# Designing a minibinder against an IclR family regulator: an oily groove edged with positive charge

The target is an IclR family transcriptional regulator from Burkholderiales, a member of a family of bacterial proteins that control gene expression. The binder is a minibinder of 70 residues.

Target sequence: MSSSQSVRSVARAIGILQAMNRQPVSTIDMLHLQTSLPKPTIVRLLRTLEDLLLVRHAPQHGAYYLTSEVRSLSSGYHSEPQIVEAAMSLMDAMTLKVKWPMAIAVFEDNAVVVRYSTIPLSPLALLHSSINMRLSLASRALGRAYLAFCDNEEQEIILDALTLSNNVEDAPTRDRVAFQALLQDIRSNGYATRSRTVRPVSQTIAVPILVQNRVVATVGLTFFSSVLTDKKAIATYLADLQELARNVSTRLQQLDNPSHDQALSNAKNSLKHKDK

Starting design: SEYIEITSPESVILLLLAHDVRNTVTDDDEIILEYDPDNVSEDQIQELYDFLADEENYQKIVDMFHGFEI

Predicted complex (target, then binder):
Amino acid sequence: MSSSQSVRSVARAIGILQAMNRQPVSTIDMLHLQTSLPKPTIVRLLRTLEDLLLVRHAPQHGAYYLTSEVRSLSSGYHSEPQIVEAAMSLMDAMTLKVKWPMAIAVFEDNAVVVRYSTIPLSPLALLHSSINMRLSLASRALGRAYLAFCDNEEQEIILDALTLSNNVEDAPTRDRVAFQALLQDIRSNGYATRSRTVRPVSQTIAVPILVQNRVVATVGLTFFSSVLTDKKAIATYLADLQELARNVSTRLQQLDNPSHDQALSNAKNSLKHKDK
Amino acid sequence: SEYIEITSPESVILLLLAHDVRNTVTDDDEIILEYDPDNVSEDQIQELYDFLADEENYQKIVDMFHGFEI
Repeated sequence: MSSSQSVRSVARAIGILQAMNRQPVSTIDMLHLQTSLPKPTIVRLLRTLEDLLLVRHAPQHGAYYLTSEVRSLSSGYHSEPQIVEAAMSLMDAMTLKVKWPMAIAVFEDNAVVVRYSTIPLSPLALLHSSINMRLSLASRALGRAYLAFCDNEEQEIILDALTLSNNVEDAPTRDRVAFQALLQDIRSNGYATRSRTVRPVSQTIAVPILVQNRVVATVGLTFFSSVLTDKKAIATYLADLQELARNVSTRLQQLDNPSHDQALSNAKNSLKHKDK
Repeated sequence: SEYIEITSPESVILLLLAHDVRNTVTDDDEIILEYDPDNVSEDQIQELYDFLADEENYQKIVDMFHGFEI
């Protein structure tokens, strides 16, 4: 048994919410399989979650679903919402125009994790496109763009960690000299592409999103290699992708420092009301 | 709109992109194409359905889309 100061029922309730988040509608049988919790335990915890308005029972379907109240559990978390908020409309507009899907990712735990994808807006959405949410820093374009543009100290730390990775896509970092030369080429060119040995049916071109010379996210456009060559895709889309990245950076700075007068006015009014 | 002769999985991709043709898979695993008739002719759509009705062609499309990753 793990040494635990944790409250078991709380841990189990969170586990149920996480399992329900994997699909829009959940049955007791599904939650049992997903959590390994006894069904009577699941029923009791679902009742509590219903009382808290986080879950609702749909009796006509014999099922349960999350309510919009679950958004309150994440509304205080800043970095991911600000990046998606800054980028979403620009990414949507580009995909609607050029039809190729886009993705934006952030660094997490020695990978980049996709936070938003426009693939649902692309004609390619419904013929079994799989979206891998966690992407190798070493082999995927979004990851390579992050790694090439992070500062030298951060890059060395990450490269050291990646040489110990069990992910086959991270193996190129074990030839440190060749891999750092690749990263320098990416930095010089201003964009990255996916390793040709990884999923050759498609290709991504990706660029960093820089705020005050720090890479905070990466954004890319994915296309079928049989339809576009890398050279043609770069010639056609890179400049627009780089302009999109600059516009996202500007919006991120505005979100961190919204309209100065409006933000100050809102804060002052909030403090005045609380003081009275 | 430009008619695209369908000879390969690549021409299917070009058609979907050029004319914004979407798809939905039914409970019976049938593909229903969704499109604006002002953007693409019914003859073009019928040619696409005919192409997808061939099991070998359909499987090539599925395999290609399965390989589409970020």

The site poses a mixed chemical problem. The target offers oily and aromatic surface, including Trp100, Leu124, Phe224 and Val227, but basic residues lie close by: Lys99 on one side, and Arg140, Arg194 and Arg199 on another. A binder must cover the first group with nonpolar side chains and answer the second with polar or acidic ones, without confusing the two. The starting design used its first helix, first strand, third helix and C-terminal loop to do so.

These structures and outcomes were all computed from predicted complexes judged at the interface, not measured. Whether any of the designs really binds is unknown. Each design below was built on the working design, meaning the best one so far.

## 1. D20L

Judged against the working design, D20L was predicted to confer much weaker binding to the target. Binder Asp20 sits in the loop after the first helix, where it lay against the target's Lys99. Leucine cannot offer that lysine a negative charge, which may be part of the problem. The model did not place the variant with confidence, however, so its contacts cannot settle the matter. Asp20 stayed.

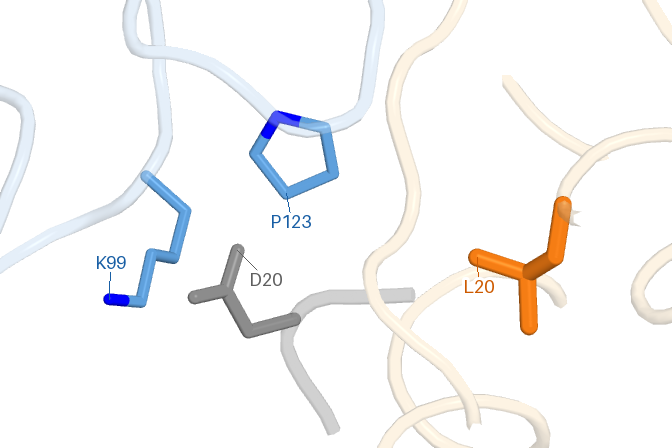
Close-up of D20L laid onto the earlier design's pose, with the old side chain in gray, the new one in orange and target residues Lys99 and Pro123 in blue. In every panel, a dashed line is a polar contact in that particular model; only those that persist from model to model count as bonds in the text.

## 2. I13W and E69Q

Change: I13W and E69Q together. Effect on the binder's predicted hold on the target: looser. On the first helix, Trp13 kept Ile13's contacts with target Phe224 and Val227 and added Leu124. In the C-terminal loop, Glu69 had formed salt bridges with target Arg140 and Arg199; Gln69 kept only a hydrogen bond to Arg140, along with its backbone hydrogen bonds to Arg194 and Ser202. The lost negative charge probably mattered, though the pair was not separated. Neither mutation was kept.

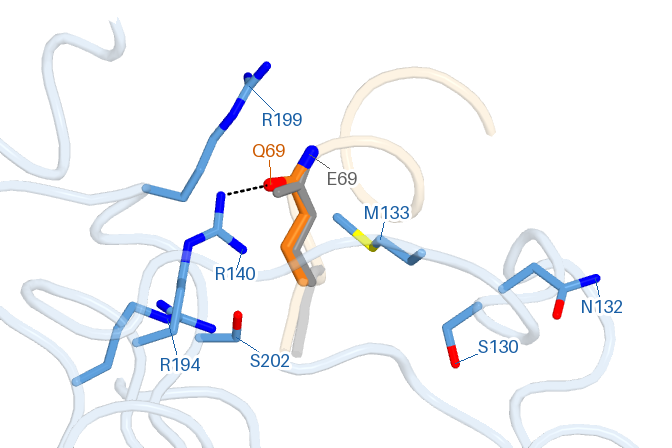
Close-up of E69Q, with target residues including Arg140, Arg194, Arg199 and Ser202.

## 3. G67A and E69Y

Carrying G67A and E69Y, the binder formed a predicted interaction with the target that was weaker than that of the working design. Ala67, at the end of the third helix, rested on target Val201, where Gly67 had made only slight contact. Tyr69 lay against His128 and Arg199 but lost Glu69's salt bridges and its backbone hydrogen bond to Ser202. An uncharged ring is probably a poor substitute for an acid among arginines, although G67A may have contributed. The working design was unchanged.

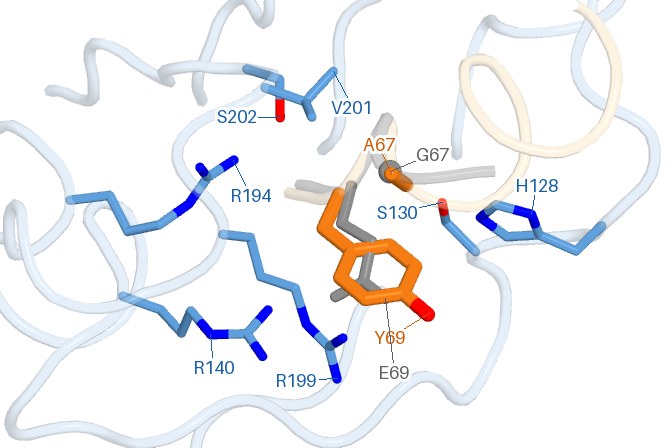
Close-up of E69Y and G67A, with target residues including His128, Arg140, Arg199 and Val201.

## 4. D43E

From what the model says, D43E likely has no effect on binding. Asp43 is on the binder's second helix and had no steady contact with the target, and neither did Glu43. The mutation also preserved the negative charge, so a flat result is unsurprising. The only shift was at binder Phe65, which exchanged target Leu127 for neighboring Leu126. With nothing gained, Asp43 was retained.

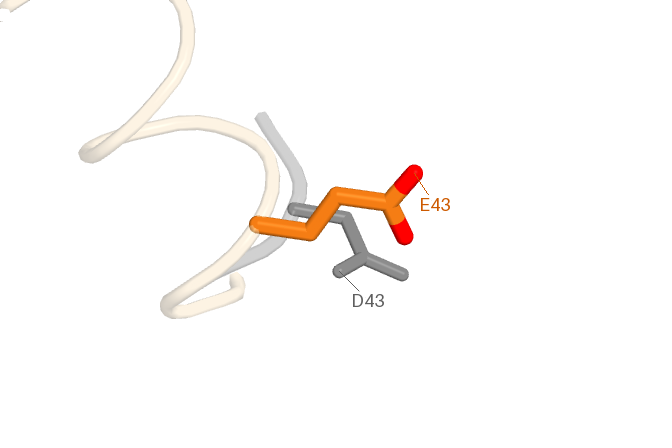
Close-up of D43E, where no target residue is close enough to be drawn.

## 5. F68L

Mutant: F68L; predicted classification: affinity-reducing. Phe68, in the C-terminal loop, was buried against target Pro101, Leu124, Ser202, Thr222, Phe223 and Phe224. Leu68 kept most of that surface but lost Ser202. Leucine is oily too, so the likelier shortfall is its smaller size and lack of an aromatic ring. Elsewhere, binder Glu69 lost its salt bridge with Arg140, which may also have counted. Phe68 stayed in the working design.

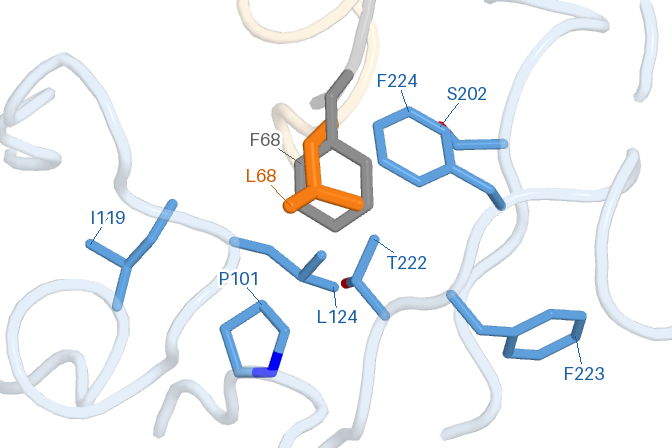
Close-up of F68L, with target residues including Pro101, Leu124, Ser202, Thr222 and Phe224.

## 6. R22L and M64Y

Regarding the target, the variant with R22L and M64Y was predicted to be a far worse binder than the working design. On the first strand, Arg22's side chain had hydrogen-bonded to the backbone of target Leu121 and lain against Pro123; Leu22 kept only Pro123. On the third helix, Tyr64 held Met64's contact with Phe224 and added Val201 and a hydrogen bond to Ser226. The whole pose shifted, and binder Ile70 lost its backbone hydrogen bond to Arg194. Losing a polar partner at position 22 may have hurt, but the blame cannot be divided. Both mutations were dropped.

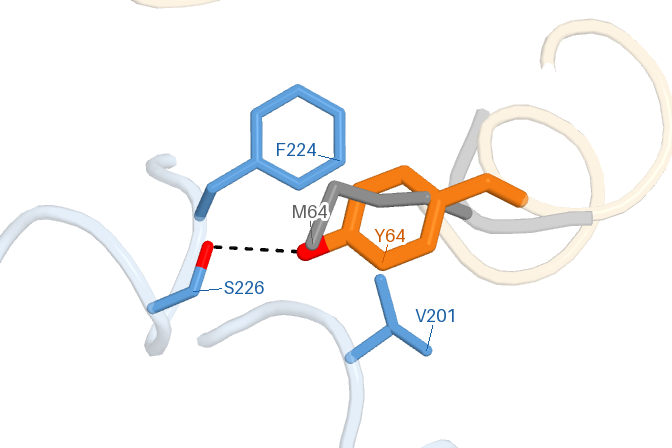
Close-up of M64Y, with target residues Val201, Phe224 and Ser226.

## 7. R22K and F68D

Judged against the working design, R22K and F68D together were predicted to confer greatly diminished binding to the target. Lys22 preserved Arg22's positive charge, while Asp68 put a negative charge where Phe68 had filled an oily pocket. That second swap looks the more disruptive, since a charged group is costly to bury against phenylalanine and leucine. The model gave no trustworthy placement for either new side chain, so this remains an inference. Arg22 and Phe68 were kept.

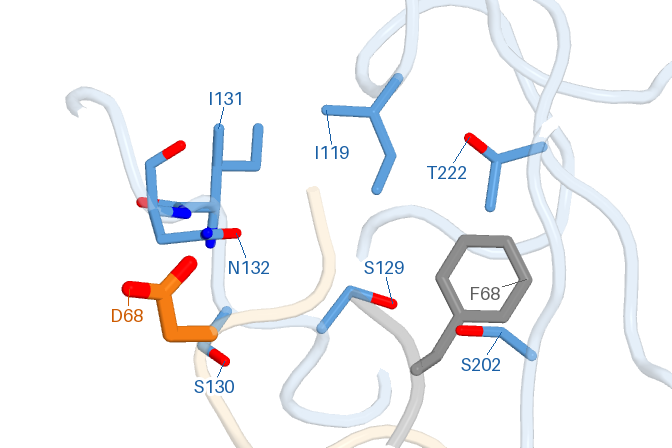
Close-up of F68D laid onto the earlier design's pose, with target residues including Ile119, Ser130, Ser202 and Thr222.

## 8. L16A and D20A

Change: L16A and D20A. Effect on the binder's hold on the target, as predicted: much looser. Leu16, on the first helix, had only grazed target Pro123, whereas Asp20 lay against Lys99. Alanine trims the first side chain and removes the charge of the second. Loss of the acid near Lys99 is a plausible cause, but the variant's placement was too uncertain to show what replaced these contacts. The working design carried on with Leu16 and Asp20.

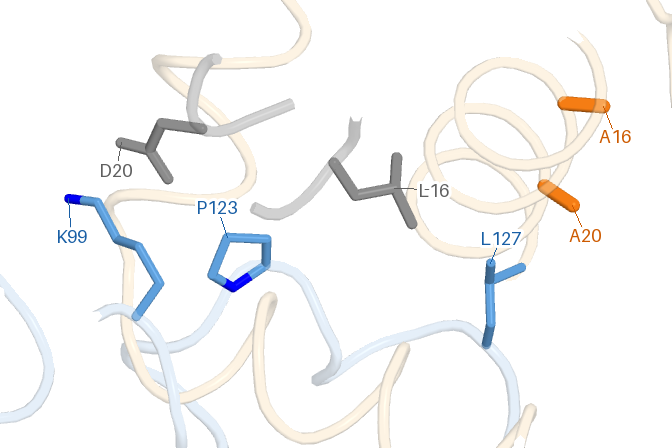
Close-up of D20A and L16A laid onto the earlier design's pose, with target residues Lys99, Pro123 and Leu127.

## 9. R22D and I70E

Carrying R22D and I70E, the binder formed a predicted interaction with the target that was far weaker than that of the working design. Asp22 still touched Pro123 but lost Arg22's hydrogen bond to the backbone of Leu121. Ile70, in the C-terminal loop, had been packed among target Ala103, Leu135 and Leu142. Glu70 kept Ala103 and gained a hydrogen bond to Ser130, but gave up both leucines. A charge in that oily spot was probably unfavorable, though R22D clouds the verdict. Neither mutation went forward.

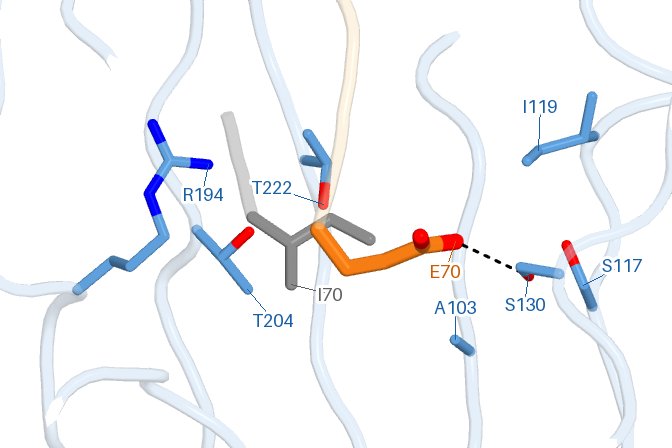
Close-up of I70E, with target residues including Ala103, Ser130, Arg194 and Thr204.

## 10. L17R and F65L

From what the model says, L17R and F65L together likely diminish binding. Leu17, on the first helix, had covered target Lys99, Trp100, Pro123 and Leu124. Arg17 gained a hydrogen bond to the backbone of Val98 but lost Pro123 and Leu124, and it set one positive charge beside another at Lys99, a likely source of strain. On the third helix, Leu65 made only slight contact with Leu126 and Phe224, where Phe65 had packed firmly. Either change could have contributed, and both were left out.

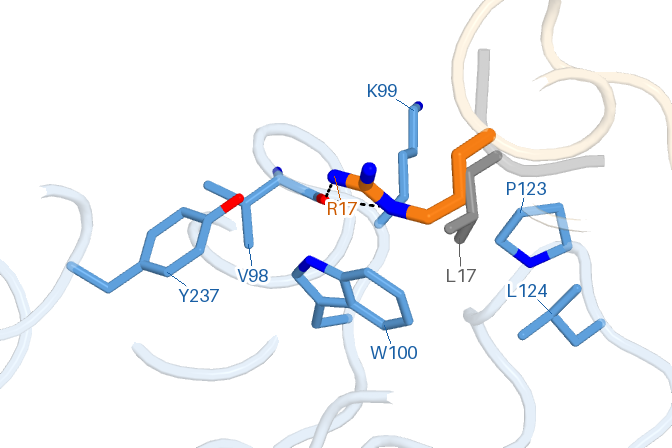
Close-up of L17R, with target residues including Val98, Lys99, Trp100 and Leu124.

## 11. I70P

Mutant: I70P; predicted classification: affinity-enhancing. Pro70 still packed on target Leu135 and kept its backbone hydrogen bond to Arg194, but lost Ala103, Leu142 and the backbone hydrogen bond to Arg140. Nearby, binder Met64 reached Val201 and Leu16 reached Leu124. Proline does keep the position nonpolar, yet the contacts alone do not explain why it came out ahead of isoleucine. I70P was carried forward in the working design.

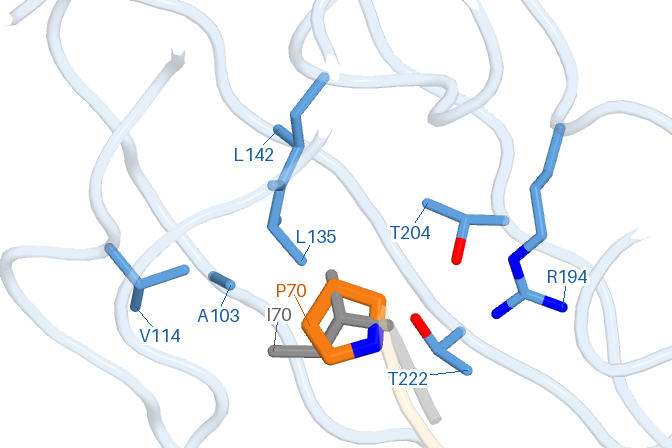
Close-up of I70P, with target residues including Ala103, Leu135, Leu142 and Arg194.

## 12. E69A and P70A

Regarding the target, the variant with E69A and P70A was predicted to be a worse binder than the working design. Ala69 kept the backbone hydrogen bond to Arg194 but lost the salt bridges with Arg140 and Arg199. Ala70 gained a backbone hydrogen bond to Thr204 while losing Pro70's packing on Leu135. The missing acid is a reasonable explanation, although the smaller residue at 70 may share the cost. Glu69 and Pro70 remained.

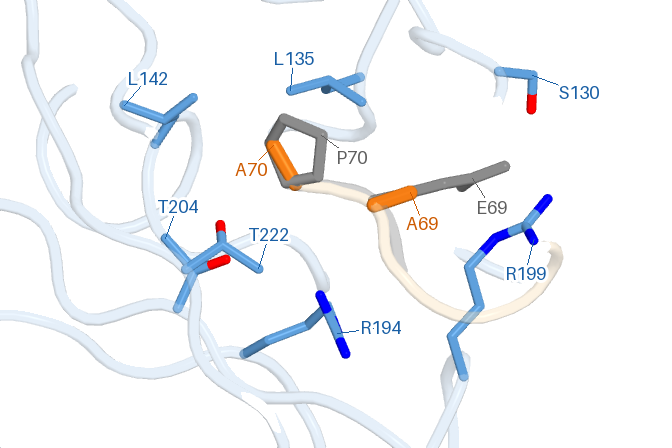
Close-up of P70A and E69A, with target residues including Leu135, Arg194, Arg199 and Thr204.

## 13. N23M and E69D

Judged against the working design, N23M and E69D together were predicted to confer improved binding to the target. On the first strand, Asn23 had packed on target Leu126; Met23 instead paired through its backbone with Pro123 and Ala125. Asp69 kept the salt bridges with Arg140 and Arg199, added one with Arg194, and touched Met133. Keeping a negative charge among these arginines probably helped, but the two mutations were never tried apart. Both joined I70P in the working design.

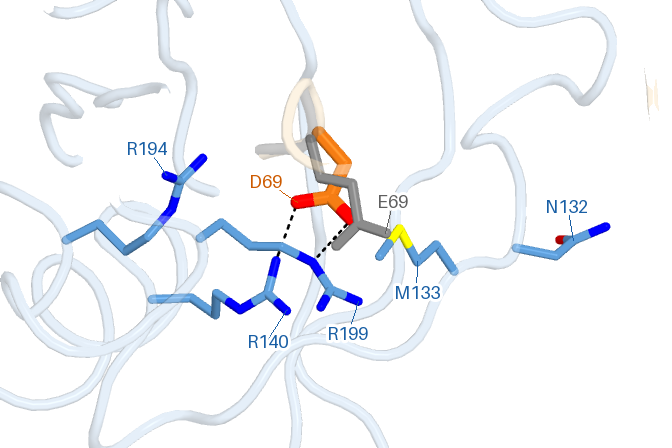
Close-up of E69D, with target residues Asn132, Met133, Arg140, Arg194 and Arg199.

## 14. D27N and G67Q

Change: D27N and G67Q. Effect on the binder's predicted hold on the target: looser. Asp27, in a loop, had hydrogen-bonded to target His128; Asn27 made only slight contact there and with Leu127. Gln67 kept Gly67's backbone hydrogen bond to Ser202 and gained packing on Val201. The weakened polar contact at His128 may account for the loss, but a larger side chain at 67 cannot be excluded. Asp27 and Gly67 were retained.

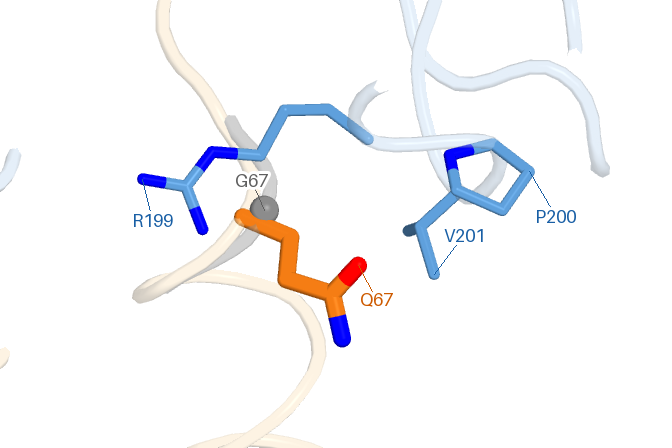
Close-up of G67Q, with target residues Arg199, Pro200 and Val201.

## 15. L17F and F68W

Carrying L17F and F68W, the binder formed a predicted interaction with the target that was stronger than that of the working design. Phe17 kept Leu17's contacts with target Lys99, Trp100 and Leu124 and added Pro123. Trp68 held on to Pro101, Thr222 and Phe224, gave up Trp100, Leu124 and Phe223, and gained Leu126, Ser202 and a backbone hydrogen bond to Arg199. Larger aromatic side chains suit this oily surface, a likely reason for the gain, though the share of each is unknown. Both mutations were adopted.

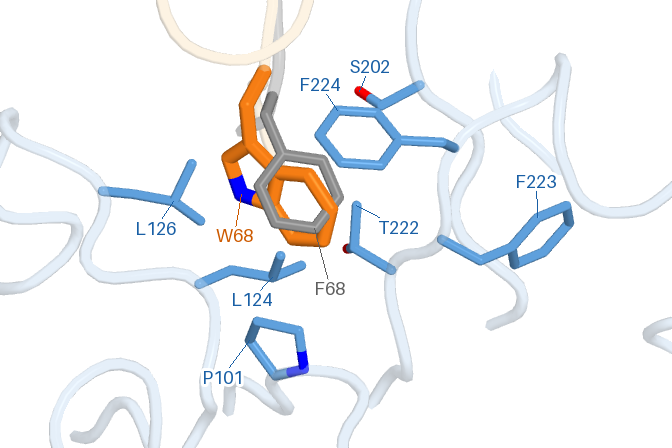
Close-up of F68W, with target residues including Pro101, Leu126, Ser202, Thr222 and Phe224.

## The best design and what this target wants

The design with L17F and F68W was the best overall. It also carries N23M, E69D and I70P, and was predicted to bind far better than the start.

Final design: SEYIEITSPESVILLLFAHDVRMTVTDDDEIILEYDPDNVSEDQIQELYDFLADEENYQKIVDMFHGWDP

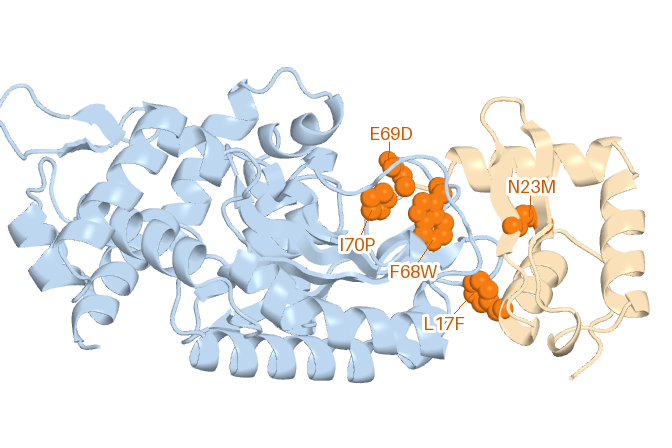
The whole final complex, with the target in pale blue, the binder in pale orange and the side chains that differ from the start as orange spheres.

The predictions favor a binder that keeps oil and charge in their separate places. Positions 17 and 68 carry much of the nonpolar interface. Position 68 favors a large aromatic: leucine alone was worse, and aspartate came with a severe loss. Phenylalanine at 17 looks promising, while arginine beside Lys99 is best avoided, though both were tested in company. Phe65 also seems worth keeping.

Position 69 favors an acid facing Arg140 and Arg199. Glutamine, tyrosine and alanine all accompanied losses, and aspartate a gain, always alongside another mutation. Asp20 near Lys99 should stay acidic: leucine alone was much worse. At position 70, proline is the best-supported choice, and glutamate looks risky.

Arg22 is best left alone, since leucine, lysine and aspartate all appeared in much weaker designs, though never by themselves. Asp27 and Gly67 deserve similar caution. Methionine at 23 is favored only as part of a pair. Position 43, away from the interface, tolerated a change of acid and offers little leverage.